Edits to a minibinder against an MmcQ-like protein

The target was an MmcQ-like protein from the Bacteroidota/Chlorobiota group.

Target sequence: MNIEELRDFCLSLPGVTEHFPFDETTLVFKVNGKMFALTDLEGPLSVNLKCDPELALELREHYPAVRPGYHMNKQHWNTVDIDGSVSDGLLREWIMISYKLISEKKRKK

Starting binder: RKLRVLRELRRLLRRIMREGGASRELVREFRRTLEALGEVFDDDEDEVQVFASRTLSAISKGELPSAKFLRAFDAKLDESIAREAAAQ

The two are predicted to dock like this:
Amino acid sequence: MNIEELRDFCLSLPGVTEHFPFDETTLVFKVNGKMFALTDLEGPLSVNLKCDPELALELREHYPAVRPGYHMNKQHWNTVDIDGSVSDGLLREWIMISYKLISEKKRKK
Amino acid sequence: RKLRVLRELRRLLRRIMREGGASRELVREFRRTLEALGEVFDDDEDEVQVFASRTLSAISKGELPSAKFLRAFDAKLDESIAREAAAQ
């Protein structure tokens, strides 16, 4: 999966918009105004994705490409290197998990 | 708790912006406040977390993020504080 395929898949999901909130090279995908995927346009391709803490730890244990979320809450965010070791199908599944976690969560209070 | 942590983070950010840098003591205060934010974390504050983590990384090295970055951080913090205050 390359950056264009990553971008196209994220934008295909209902209600998703793209943003550059931090700088010109950090691409962020949001749903309901909340981040669910973040990728750096410079350097080796990776994506930061949210998931439940138990799953985050499990993925890190089973996939060398999965690391604690860089500059993010490490309990809920992983960084996934898109280096060919993780199939496109599995990567899309993990993106969907992050999207659903953010999009299906109701406002508190 | 969350509101107090967000307000403290904004106070420290504005001090960094005013002084154009951060002493070792200010870096330590910022780090502790960011850790406290992580303990009361929810989805509404993911973006603030990234801003704060990147700021901490820079000031820990004796550097300062751009003025544009810091103004965006301040604006996002104001939004989060207003949202949290309205929810209470």

Nothing was measured in a lab; every structure and outcome here was computed.

Modeling suggested that, upon F41V, the binder retained its affinity for the target. F41, in a binder loop, had rested against target K50 and N73, whereas valine only grazed N73. The ring apparently contributed little, and the starting design remained the running best.

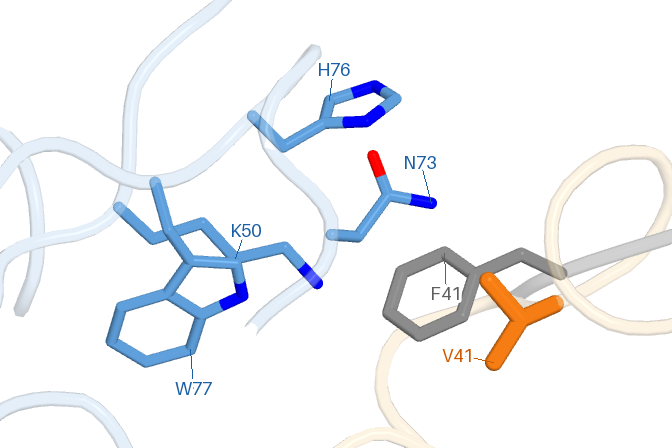
F41V, with the old side chain in gray, the new one in orange, and target K50, N73, H76 and W77 in blue. Dashes in these pictures mark polar contacts in a single prediction; the text goes by what most predictions agree on, which may be fewer bonds.

The interaction made by the A87E mutant was predicted to keep the strength of the running best. In binder helix 4, alanine had just reached target K109, and glutamate formed a salt bridge with target R107. Binder R83 also came near R107, so repulsion may have offset the gain. The edit was not kept.

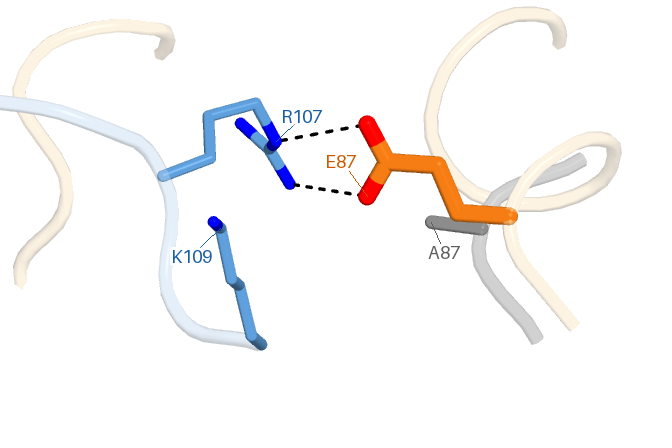
A87E beside target R107 and K109.

The computed effect of F51I on binding was negative. Both side chains, in binder helix 3, lay against target F22, but isoleucine may have fitted that ring less well than another aromatic did. Binder S53 also lost its hydrogen bond to target H71, and binder R54 switched its salt bridge from target D23 to D40. F51 stayed.

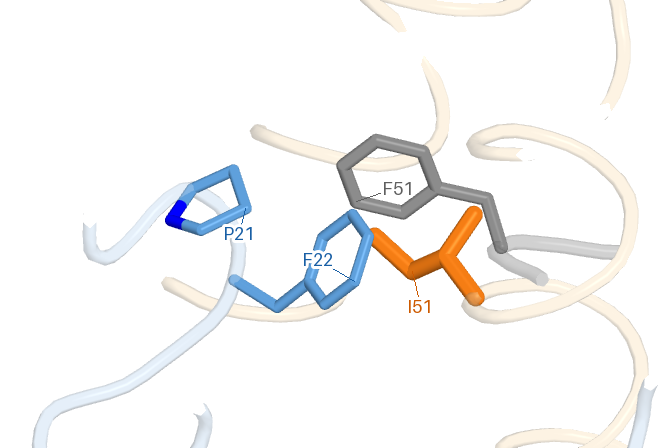
F51I with target P21 and F22.

Predicted affinity after F41Q and E47K stood below that of the running best, and both were dropped. The loop glutamine kept contact with target N73 but not K50. In helix 3, lysine still touched target F22 and M35, but it replaced a salt bridge to target K30 with a like charge. That repulsion was a plausible cause, though neither edit was tried alone.

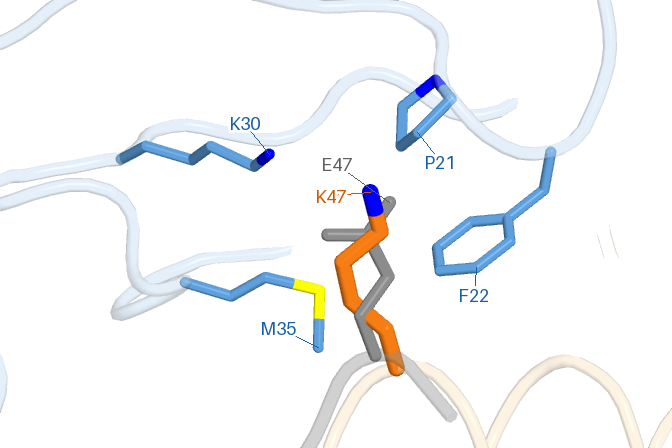
E47K among target P21, F22, K30 and M35.

The R54M mutant's modeled binding paralleled that of the running best, which stayed unchanged. The helix 3 arginine had made a salt bridge to target D23 and a hydrogen bond to target T26. Methionine gave up both, remained against target H71 and added target F22, so nonpolar contact may have compensated for the polar losses.

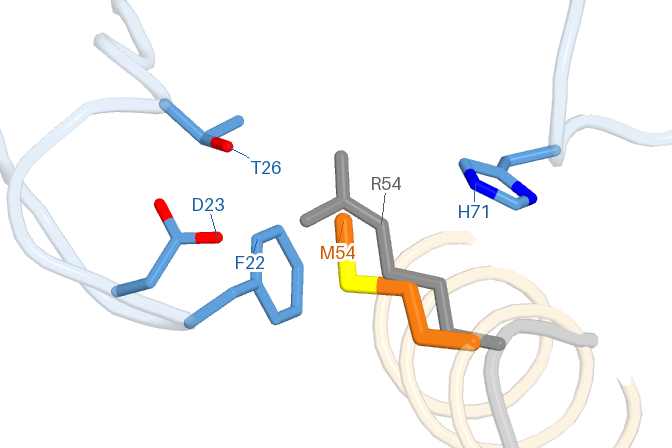
R54M with target F22, D23, T26 and H71.

Where E47W was made, the binder's predicted affinity slipped. Tryptophan lost the salt bridge to target K30 but spread over target P21, F22, V28, K30 and M35 and hydrogen-bonded to the backbone of G33. Its bulk may have displaced neighbors, since binder F41 left target N73, binder D43 left target I102, and binder S53 lost its bond to target H71. The edit was discarded.

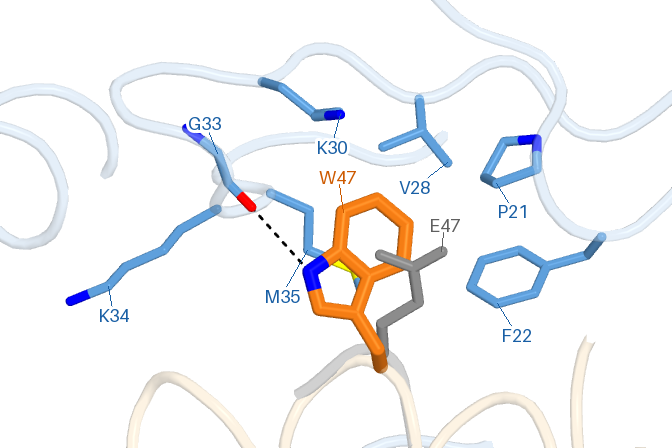
E47W among target P21, F22, V28, K30, G33 and M35.

Modeling suggested that, upon F41N and Q49F, the binder gained affinity. In helix 3, Q49 had only skimmed target H71, M72 and N73, while phenylalanine settled against M72 and N73. The loop asparagine touched target K50 and N73 more lightly than F41 had. Packing of the new ring on methionine was a reasonable explanation, but the edits were not separated. Both entered the running best.

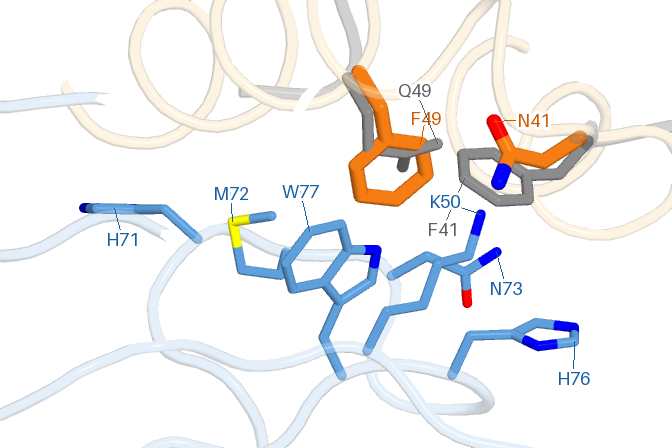
F41N and Q49F with target K50, H71, M72, N73, H76 and W77.

The interaction made by the E47I mutant was predicted to gain strength over the running best, and the edit was carried forward. Isoleucine kept the contacts with target F22 and M35 and lay against target K30 in place of the salt bridge. Binder V50 gained target L38, although binder D46 lost its hydrogen bond to target W77. Alongside the lysine and tryptophan results, this suggested a largely nonpolar site suited to a medium-sized hydrophobic residue.

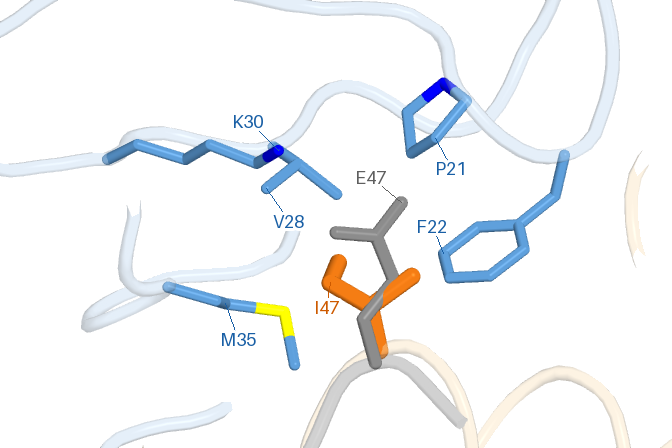
E47I among target P21, F22, V28, K30 and M35.

The computed effect of R1S and G38A on binding was positive, and both joined the running best. Binder position 1 had no lasting target contact either way, and position 38, in helix 2, kept its backbone hydrogen bond to target N73. Elsewhere, binder E39 bonded to target Q75, binder N41 moved its hydrogen bond from target H76 to N73, and binder D46 recovered its bond to target W77. Alanine may have steadied the helix, but neither edit could be credited alone.

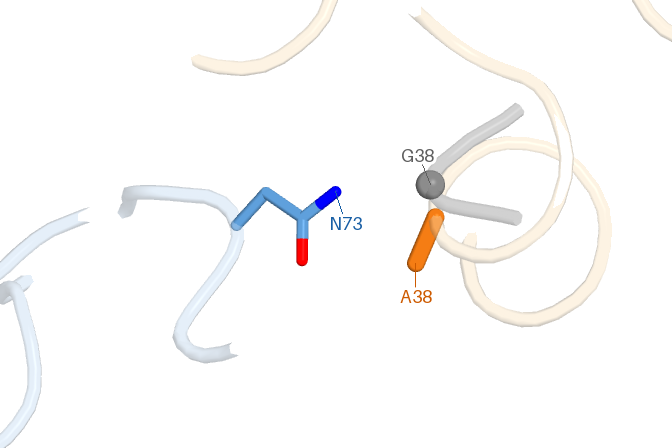
G38A beside target N73.

Predicted affinity after F49L and R54Y stood far below that of the running best. Leucine lost the packing on target M72 and only brushed H71 and N73. Tyrosine stayed against target H71 but lacked arginine's polar links to target D23 and T26. Binder D44 also lost its salt bridge to target K34. Helix 3 thus lost contacts at both positions, either of which could have mattered, and the pair was rejected.

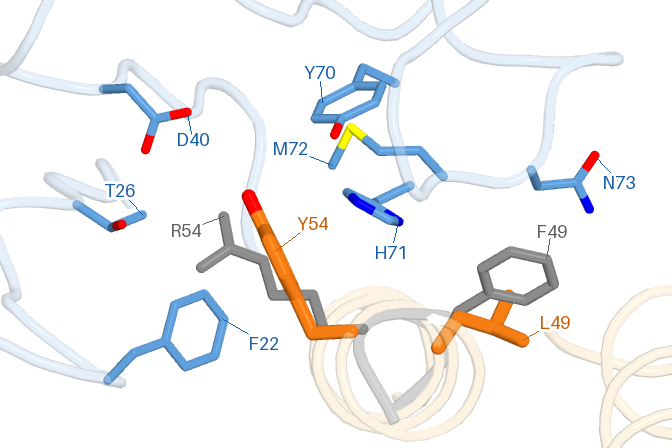
F49L and R54Y with target F22, T26, H71, M72 and N73.

The D43Y mutant underperformed the running best in modeled binding and was set aside. The loop aspartate had formed salt bridges with target K50 and K106 and touched target K34 and I102. Tyrosine instead leaned on target K50 and H76, hydrogen-bonding to the latter. This lysine-rich patch probably favored a negative charge.

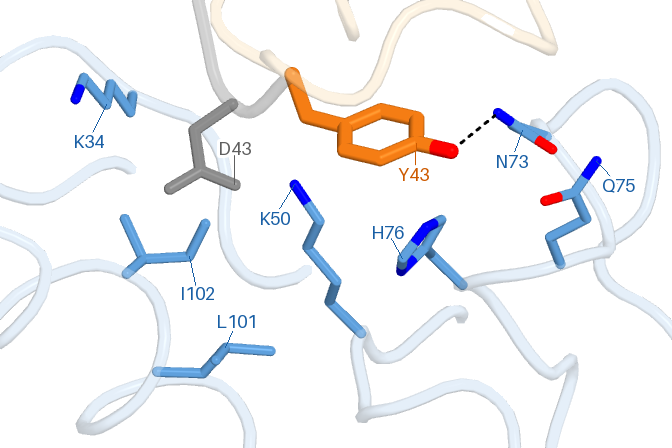
D43Y with target K34, K50, H76 and I102.

Where D46F was made, predicted affinity fell sharply, so D46 stayed. This helix 3 aspartate had paired with target K50 while hydrogen-bonding to and resting on target W77. The mutant could not be placed reliably on the target, leaving its contacts unknown, though a phenylalanine side chain could have supplied neither polar bond.

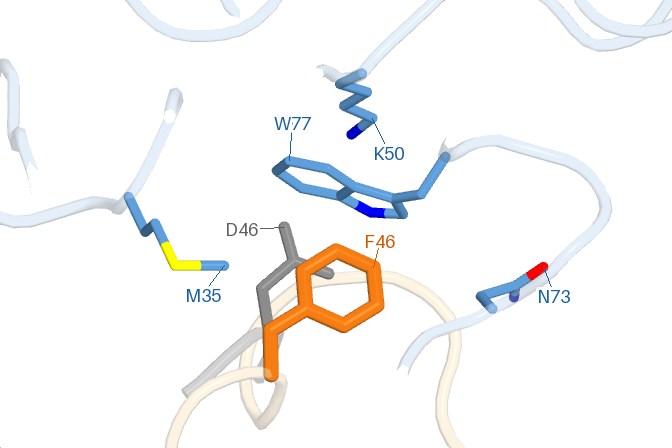
D46F with target M35, K50, N73 and W77.

Modeling suggested that, upon D43Q and S53Q, the binder lost affinity. In the loop, Q43 touched target K50 but had no salt bridges. In helix 3, Q53 stayed against target H71 without serine's hydrogen bond. The result fitted a need for charge at binder position 43, although S53Q may have shared the blame. Neither was kept.

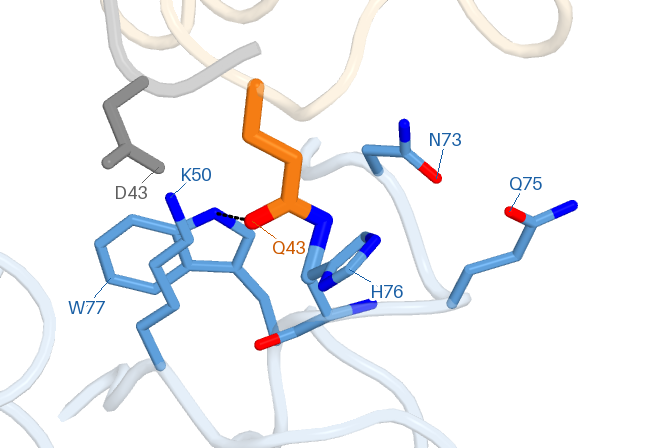
D43Q, with the old binder laid onto the new pose, near target K50, N73, Q75, H76 and W77.

The interaction made by the D46E mutant was predicted to lose much strength against the running best, and the edit was dropped. Glutamate preserved the salt bridge to target K50 and both the hydrogen bond and packing with target W77, while binder N41 lost its bond to target N73. The contacts did not explain so large a loss; the longer side chain may have strained a tight fit.

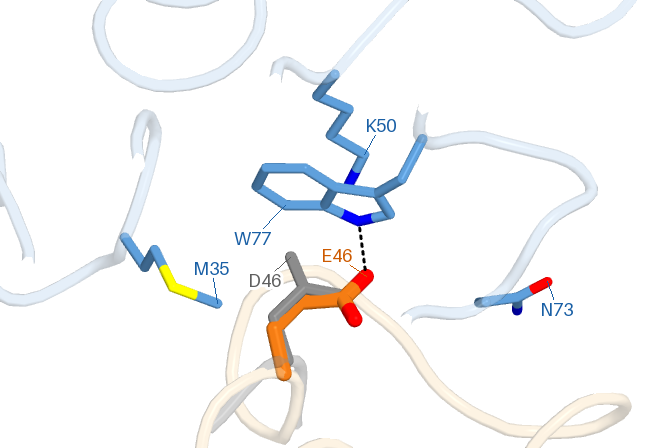
D46E with target M35, K50, N73 and W77.

The computed effect of F51L and F69M on binding was strongly negative. Leucine still met target F22, but methionine, in binder helix 4, only grazed target F22 and D23 where F69 had pressed against F22. As with F51I, binder R54 moved from target D23 to D40. The two binder rings may have seated F22 together, though their shares were unresolved, and both were retained.

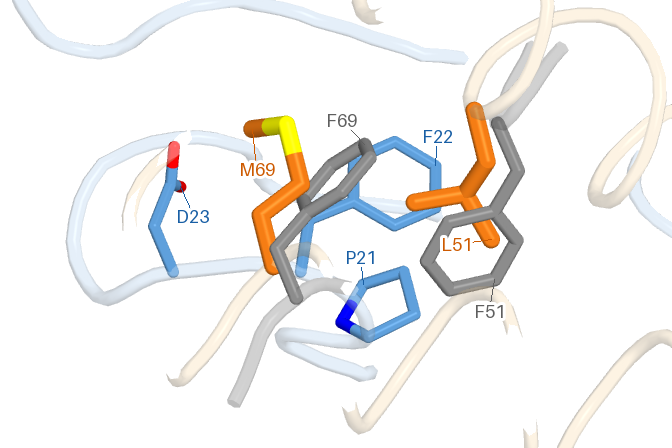
F51L and F69M around target P21, F22 and D23.

Predicted affinity after D46Q stood far below that of the running best, and the edit was not kept. Glutamine held the hydrogen bond to target W77 and added contact with target M35 and M72, but the salt bridge to target K50 was gone. Together with D46F and D46E, this suggested that aspartate's short reach mattered, probably along with its charge.

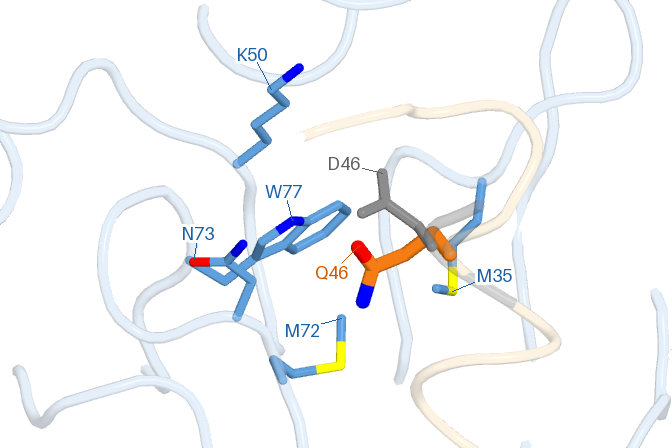
D46Q with target M35, K50, M72, N73 and W77.

The best design overall carried R1S, G38A, F41N, E47I and Q49F. It was predicted to bind far better than the starting design, with a confidently modeled interface.

Final binder: SKLRVLRELRRLLRRIMREGGASRELVREFRRTLEALAEVNDDDEDIVFVFASRTLSAISKGELPSAKFLRAFDAKLDESIAREAAAQ

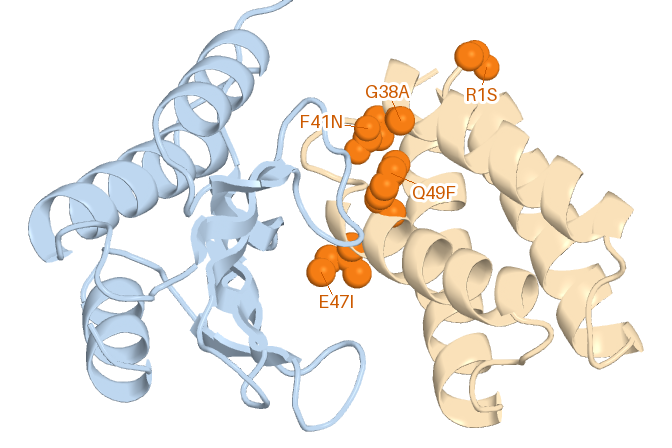
The final complex, with the target in pale blue, the binder in pale orange, and side chains that differ from the start as orange spheres.

The predictions favored an interface carried by binder helix 3 and the acidic loop before it. Binder position 46 was especially demanding: aspartate, facing target K50 and W77, far outdid every replacement, even glutamate. Aspartate was also preferred at binder position 43, among the target's lysines. Around target F22, the models favored phenylalanines at binder positions 51 and 69 and a medium-sized hydrophobic residue, isoleucine, at 47. They also favored phenylalanine at binder 49 against target M72 and N73, asparagine at 41 and alanine at 38 near target N73, and serine at 53 against target H71, although these choices, like F69, were judged only in paired edits. Binder positions 41, 54 and 87 each tolerated a single edit.

The predictions argued against lengthening binder D46, neutralizing D43 or D46, placing a positive charge or a large ring at 47, and trading the binder's phenylalanines at 49, 51 and 69 for nonaromatic side chains. Neither an extra salt bridge nor broader contact was enough by itself to raise predicted affinity.